# Substitutions in a minibinder against a HAMP domain-containing protein

The target was a HAMP domain-containing protein from a Myxococcales bacterium.

Target sequence: MIISLDVAQRIRVELTRLKRLRDGVLDAARAGDPSRTLTRAEELGCALDNTLGLVDAVLEAVEEDQPSGLEPQPALPRAPRARPTALRSKRGS

Starting binder: MSKKAALIDALRDGKNIIRAIIRIFRAAFRRARRRPRGGTRDDRDDREKIILRIIVLLIAAWSPFRRLLEIVLEDIIDDAKDRKKKR

The predicted pose of the binder on its target:
């Protein structure tokens, strides 16, 4: 079973980006800037989710033991269900 | 029953753990955005502390997973190169 070299190399690129994003989160935290820390952490979470999508494709290919010429796509609509939440923010404290 | 099979299983388990932490992080973030007026400053500080704790957990869990992933990727890349040579 052969997994595309391109997919593996793309994951390695994402790992480099994740290191930079992690360092950005830590730098913001050390600077005592919780707003920036949360913003950087959201960016990190999105990048992690993308990377795990590629990992899913690798694991699926290994389990199926069938080579594919197609690059895996994160076509999963499991992105956070952007329910237009009924604004029930009635909690006054 | 090779070391390779054990590495794949460990990678699968690690992926599931990281994804669960991301889901917890997103839920906490979503709650914070849905309640922009939490009344007092203490309520806002509490939400931020919870989210920061989840971030620390995520970073801590990621490091060993990344190392495992790099091992698996190197093996995949090496197999691809061997198959090109093996013609």
């Amino acid at each position: 079973m052969i997994i595309s070299l391109d997919v593996a190399q793309r994951i390695r690129v994402e790992l480099t980006r994740l290191k930079r994003l992690r360092d950005g989160v830590l730098d913001a935290a050390r600077a005592g800037d919780p707003s920036r820390t949360l913003t950087r952490a959201e960016e990190l979470g999105c990048a992690l989710d993308n990377t795990l999508g590629l990992v899913d494709a690798v694991l699926e290919a290994v389990e199926e033991d069938q080579p594919s010429g197609l690059e895996p796509q994160p076509a999963l609509p499991r992105a956070p269900r952007a329910r237009p939440t009924a604004l029930r923010s009635k909690r006054g404290s | 029953m090779s070391k390779k099979a054990a590495l794949i299983d460990a990678l699968r388990d690690g992926k599931n753990i990281i994804r669960a932490i991301i889901r917890i992080f997103r839920a906490a973030f979503r709650r914070a955005r849905r309640r922009p007026r939490g009344g007092t400053r203490d309520d806002r500080d509490d939400r931020e502390k919870i989210i920061l704790r989840i971030i620390v957990l995520l970073i801590a869990a990621w490091s060993p997973f990344r190392r495992l992933l790099e091992i698996v990727l190197e093996d995949i890349i090496d197999d691809a190169k061997d198959r090109k040579k093996k013609r």

All structures and outcomes here were computed, and none was measured.

## Round 1: I22L and R66Q

In the starting design, the first baseline, binder I22 on helix 1 lay against target L48, and binder R66 on helix 2 against target L15. With I22L and R66Q made, binding was predicted to be comparable.

L22 now met target G45 and D49, while Q66 stayed on target L15. Leucine preserved the hydrophobic bulk, and glutamine could probably stand in for the aliphatic stem of arginine. Neither substitution was kept.

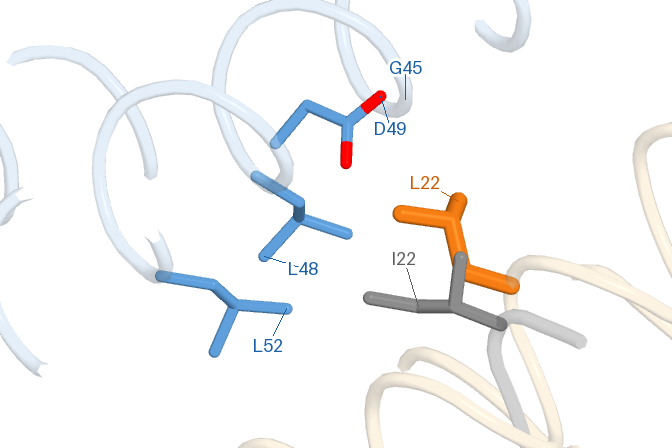
I22L beside target G45, L48, D49 and L52, with the old side chain gray, the new one orange and target residues blue. Here and below, any dashes link polar atoms that lie close in one sampled model; the description keeps to bonds found in a majority of the models.

## Round 2: E48V and I76L

On binder helix 2, E48 only grazed target P34, and I76 rested on target I3. The modelled interaction of the E48V and I76L variant kept roughly the strength of the baseline.

V48 settled against target P34, and L76 reached target V62 as well as I3. These hydrophobic additions lay at the ends of the interface and apparently counted for little. The baseline stood.

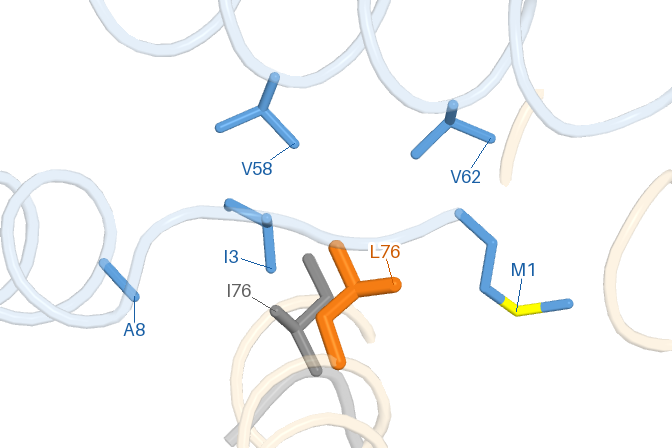
I76L with target M1, I3, A8, V58 and V62.

## Round 3: F29W and L52S

Binder F29 sat against target L38 and E42, and binder L52 against target T37. Under F29W and L52S, the predicted interface became neither clearly stronger nor weaker.

W29 retained both partners, whereas S52 had no consistent contact. This suggested that position 29 had room for a larger ring and that the contact with target T37 was dispensable, although opposing effects could have cancelled. The pair was not carried forward.

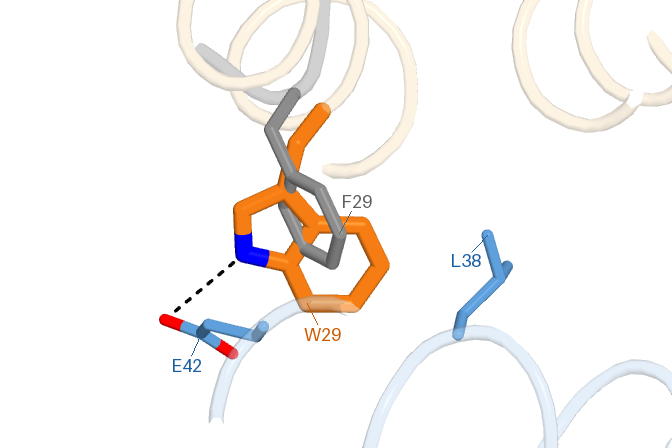
F29W with target L38 and E42.

## Round 4: K15E and I76F

Binder K15 stretched across target V55 and L59 and formed a salt bridge with target D56, while binder I76 touched target I3. Upon K15E and I76F, the complex was predicted to form far less readily.

The binder could not be placed reliably, so there were no new contacts to read. Glutamate may have been repelled by target D56, or phenylalanine may have been too bulky at position 76. The two effects could not be separated, and both substitutions were dropped.

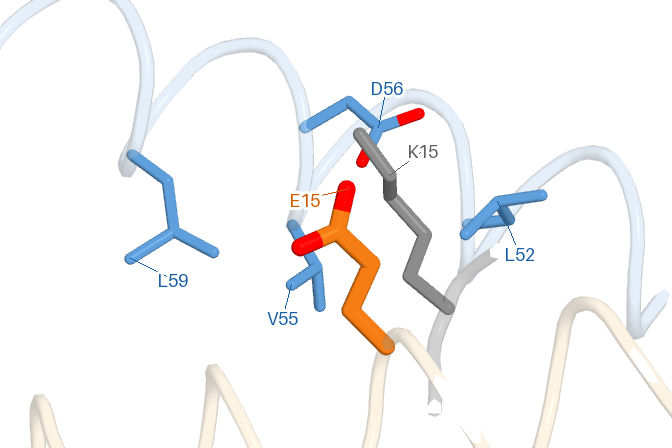
K15E with target L52, V55, D56 and L59.

## Round 5: G39Q and E70W

Binder G39 lay in a loop with no regular target partner, and E70 on helix 2 leaned on target L15. Carrying G39Q and E70W, the binder formed a computed interaction weaker than the baseline's.

Q39 still had no partner, while W70 touched target R12 as well as L15, so the contacts did not explain the decline. An awkward fit for the indole or the loss of a flexible loop glycine might have been responsible. The baseline was retained.

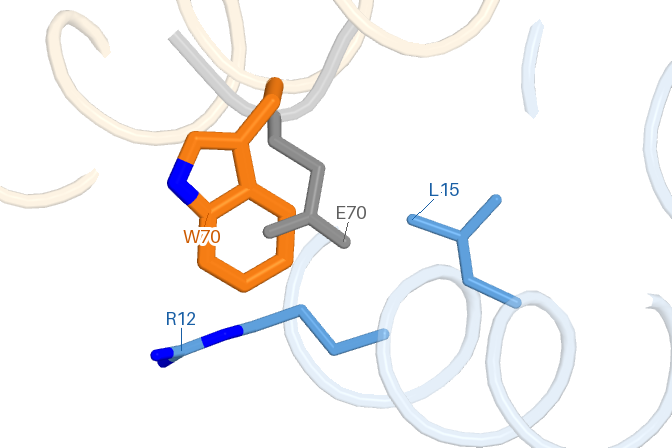
E70W with target R12 and L15.

## Round 6: R35T and E74D

Binder R35, another loop residue, made no lasting contact, and binder E74 just brushed target R12. The R35T and E74D variant seemed, in the prediction, to bind about as strongly as the baseline.

T35 remained unengaged, but D74 formed a salt bridge with target R12. Surface ion pairs often repay little more than the cost of shedding water, which may be why this one brought no evident gain. Neither change was adopted.

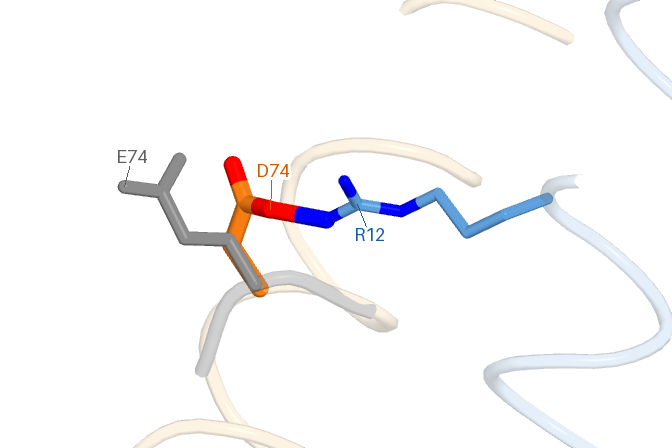
E74D with target R12.

## Round 7: I51A and L73I

On binder helix 2, I51 contacted target L38, and L73 contacted target A8 and I11. Once I51A and L73I were made, binding was expected to be better, and this variant became the baseline.

A51 hardly reached target L38, while I73 held both old partners and added target R12. Nearby, binder I76 gained target S4 and A8, and binder A80 gained target L5. Farther along, binder I59 lost target L26. The end of helix 2 appeared to have seated more closely on the target's first helix, though either substitution could have allowed that.

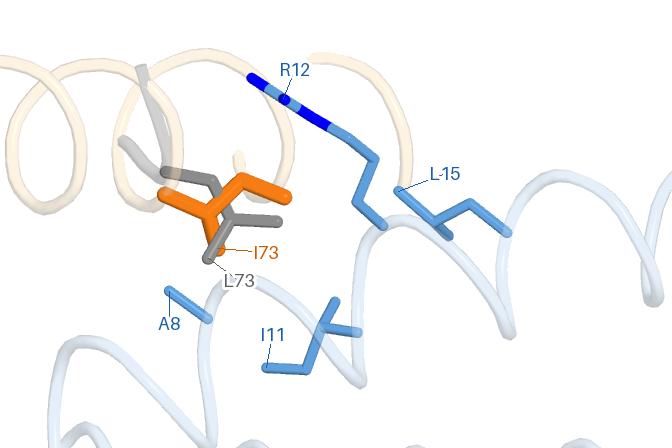
L73I with target A8, I11, R12 and L15.

## Round 8: L58Y and I73Y

Binder L58 rested on target L48, and binder I73 nestled among target A8, I11 and R12. With L58Y and I73Y, the predicted interaction lost a great deal of strength against the baseline.

No trustworthy arrangement of the complex emerged. Each tyrosine brought a large ring and a hydroxyl to a site that had held an aliphatic side chain, so crowding or burial of a polar group was plausible at either. Both were discarded.

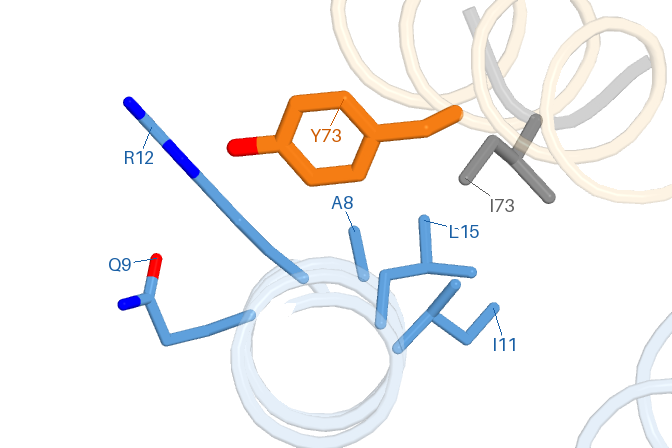
I73Y with target A8, Q9, I11, R12 and L15.

## Round 9: R12D and F65Y

The binder's R12 formed a salt bridge with target E63, and its F65 lay on target L52. Under R12D and F65Y, the computed interface became much weaker.

The binder's position was too uncertain to assign contacts. Aspartate would have replaced attraction to target E63 with repulsion, and tyrosine would have put a hydroxyl near a hydrophobic surface. Either could have done the damage, and the baseline was unchanged.

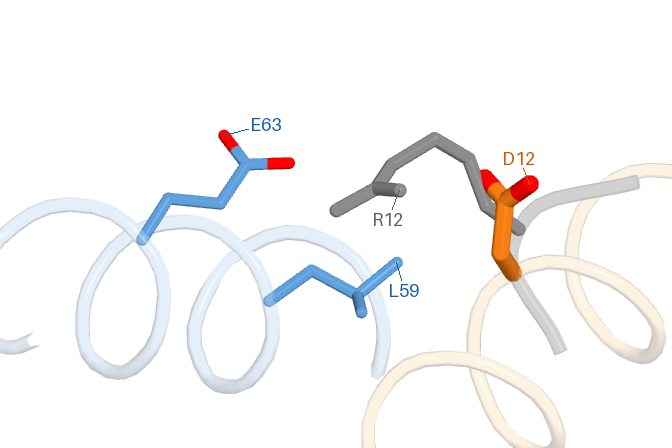
Binder R12D with target L59 and E63.

## Round 10: L58F and I76V

In the baseline, binder L58 touched target L48, and binder I76 touched target S4 and A8. Upon L58F and I76V, complex formation was predicted to be far less favorable.

F58 stayed on target L48, and V76 met target I3 and A8. Contacts also moved elsewhere: binder K15 lost target L52 and binder F25 lost target E42, while binder R26, F29 and I59 gained target G45, A41 and L26, respectively. As in round 8, a ring at position 58 might have disturbed the fit of the helices, but it was again paired with another change. The variant was set aside.

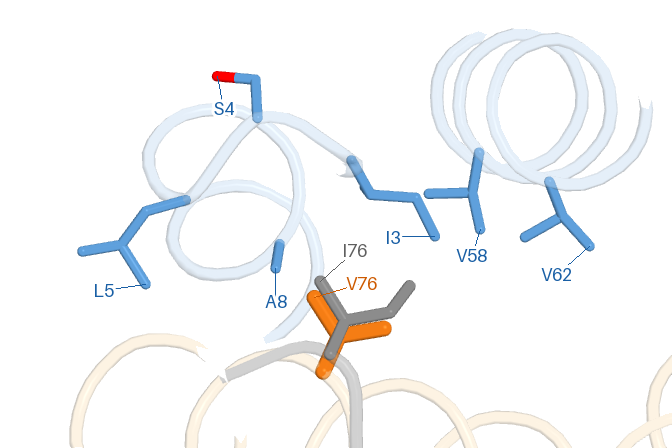
I76V with target I3, S4, L5, A8, V58 and V62.

## Round 11: A5L

Binder A5, near the start of helix 1, had no stable contact with the target. Carrying A5L, the binder made a modelled interaction that roughly matched the baseline's.

The leucine found no partner either, although binder R83 picked up target M1. Position 5 probably lay too far outside the interface for added hydrophobicity to help, and the alanine stayed.

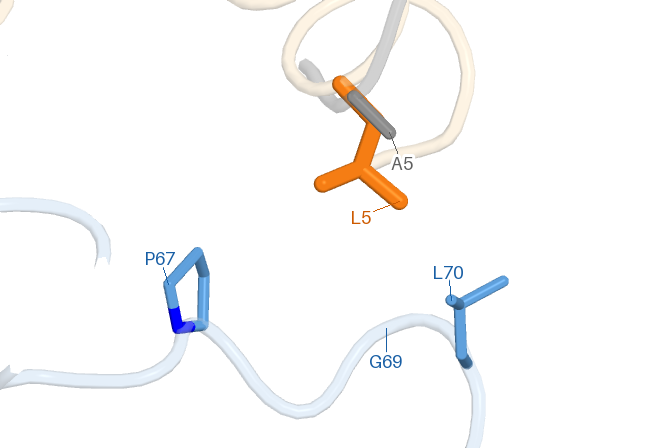
A5L with target P67, G69 and L70.

## Round 12: I73F

Binder I73, which touched target A8, I11 and R12, was this time changed on its own. By prediction, the I73F variant bound far less strongly than the baseline.

F73 kept target A8 and I11 but not R12. Binder I76 also came off target A8, and binder I8 off target L59. The ring seemed too large for this closely fitted site and may have propped the helices apart. That reading also fitted round 8, where tyrosine at this position might have been enough to cause the loss. Isoleucine was retained.

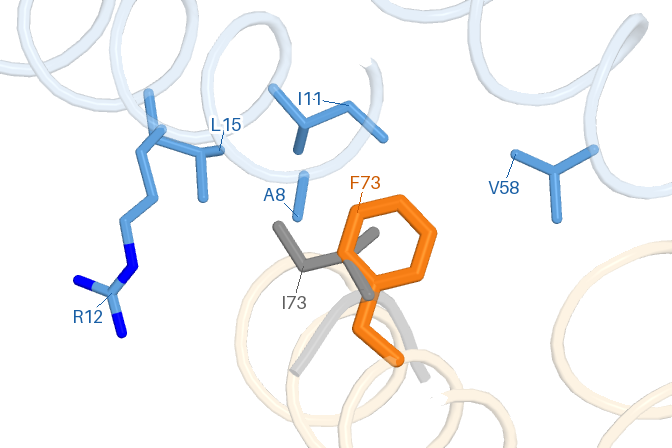
I73F with target A8, I11, R12, L15 and V58.

## Round 13: R19E

Binder R19 lay along target L52 and made a salt bridge with target D56. With R19E in place, predicted binding was comparable to the baseline's.

E19 sat close to the like charge of target D56, and binder I8 lost target L59. Both changes looked unfavorable, so the contacts did not account for the tolerance. Perhaps solvent screened the charges at this position. The substitution was not kept.

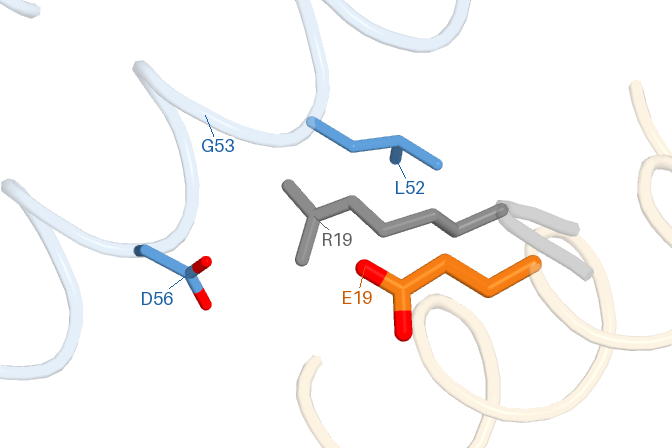
R19E with target L52, G53 and D56.

## Round 14: L69M

Binder L69 spanned target I11 and V55, linking the target's two helices. The computed interaction of the L69M variant lost strength against the baseline.

M69 held target V55 but exchanged target I11 for L15. Methionine is hydrophobic too, but it is unbranched and more flexible, and it probably filled this space less snugly. Leucine remained.

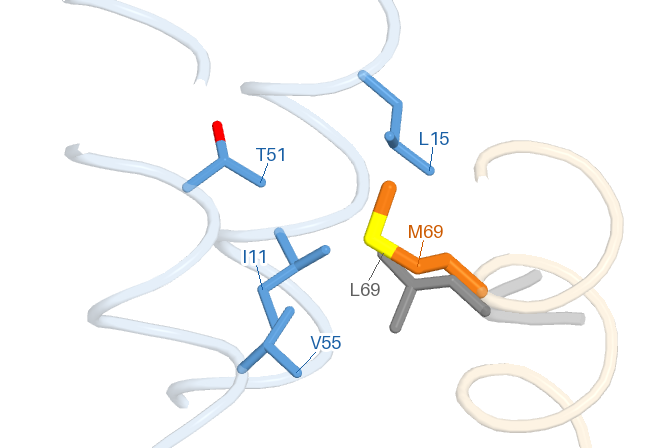
L69M with target I11, L15, T51 and V55.

## Round 15: R26Q

Binder R26 had paired with target D49 in the starting design, but in the baseline it rested against target C46. Under R26Q, the predicted interface became stronger, and the variant took over as the baseline.

Q26 made no persistent contact of its own. Instead, binder R23, a helical turn away, formed a salt bridge with target D49. The benefit was probably indirect: removing a neighboring arginine may have freed R23 to engage the aspartate.

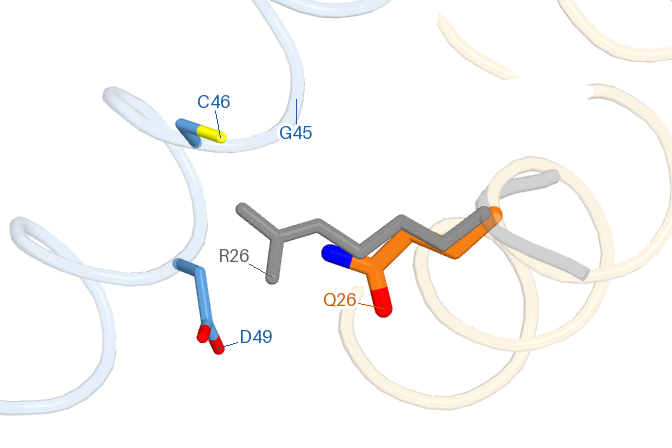
R26Q with target G45, C46 and D49.

## Round 16: L69Q

Binder L69 still lay between target I11 and V55. Upon L69Q, the complex was expected to form much less readily.

Q69 touched only target L15, and the whole binder shifted. Its K3, K4 and L11 found target I2, V62 and V58, respectively, but its K15 left target V55 and L59, and its R19 lost the salt bridge to target D56. Burying an amide among hydrophobic residues is costly. Together with the milder loss from methionine, this suggested that position 69 needed both a nonpolar side chain and a suitable shape. L69Q was rejected.

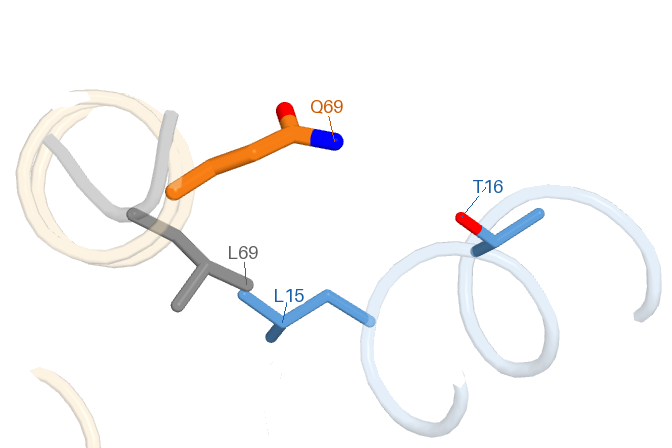
L69Q with target L15 and T16, the old binder superimposed on the new pose.

## Round 17: I22L and V72F

Binder I22 now touched target L48 and D49, while binder V72 had no dependable contact. Carrying I22L and V72F, the binder formed a stronger predicted interaction, and both substitutions entered the baseline.

L22 added target G45, and F72 reached target V58, L59 and V62. Binder I55 and I59 both gained target L44, whereas binder I8, L11 and K15 lost target V62, V55 and L59, respectively. The ring covered a hydrophobic patch that valine was apparently too short to reach. That was an attractive explanation, since I22L had brought no gain alongside R66Q in round 1, but V72F was never tested alone and the credit belonged to the pair.

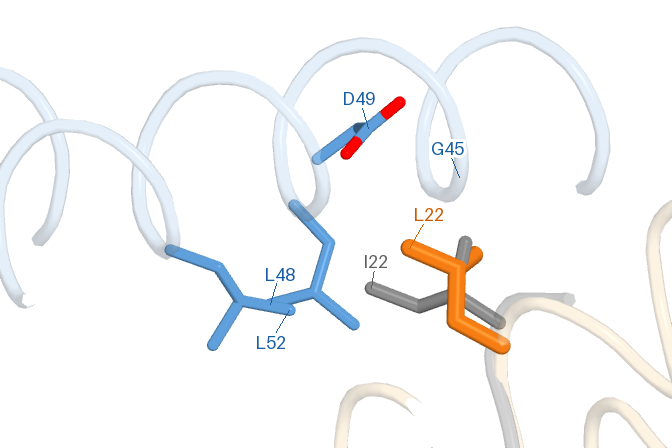
I22L with target G45, L48, D49 and L52.

## Round 18: R23L and A32G

Binder R23 held the salt bridge to target D49, and binder A32 only skimmed target L38. The R23L and A32G variant appeared in the computation to bind far less strongly than the baseline.

It gave no reliable binding geometry. Leucine could not have maintained the ion pair that appeared in round 15, and glycine may have destabilized the end of helix 1. Their contributions remained unresolved, and neither was kept.

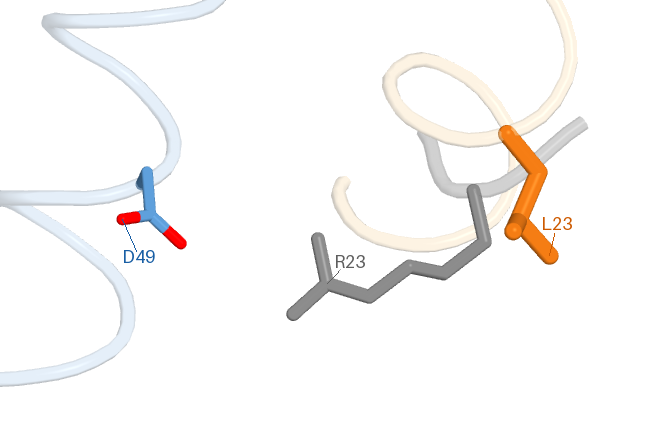
R23L with target D49.

## The final design and what the target wants

The best design came from round 17 and carried I22L, R26Q, I51A, V72F and L73I. It was predicted to bind far better than the start, with a confidently modelled interface.

Final binder: MSKKAALIDALRDGKNIIRAILRIFQAAFRRARRRPRGGTRDDRDDREKIALRIIVLLIAAWSPFRRLLEIFIEDIIDDAKDRKKKR

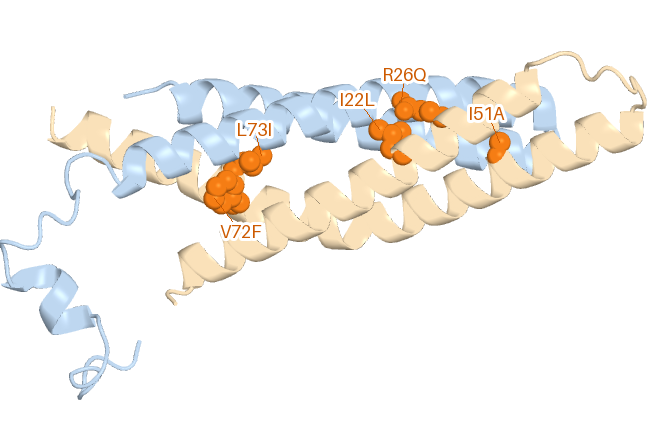
The whole final complex, with the target pale blue, the binder pale orange and side chains that differ from the start as orange spheres.

The predictions favored a closely fitted hydrophobic strip along the target's two helices. The clearest preferences were for leucine at binder position 69, between target I11 and V55, and a branched aliphatic residue at 73, against target A8 and I11. Methionine and especially glutamine at 69 were disfavored, as were aromatic rings at 73. Rings at 58 were also suspect, though tested only in pairs. The best design did have room for phenylalanine at 72, over target V58, L59 and V62, along with leucine at 22. Binder F25, I55, I59 and W62 extended the strip but were never varied.

Beside this strip, the predictions favored basic residues on binder helix 1 facing the target's acids: binder R12 at target E63, binder K15 at target D56 and binder R23 at target D49. Variants that removed those charges fared far worse, although each carried a second substitution. The preference depended on position, since binder R19 tolerated charge reversal and glutamine did better than arginine at 26. Extra contacts around the edges were not enough by themselves to improve predicted binding, so the favored course was to preserve the snug aliphatic core, cover the adjoining hydrophobic patch and keep the target's acids paired.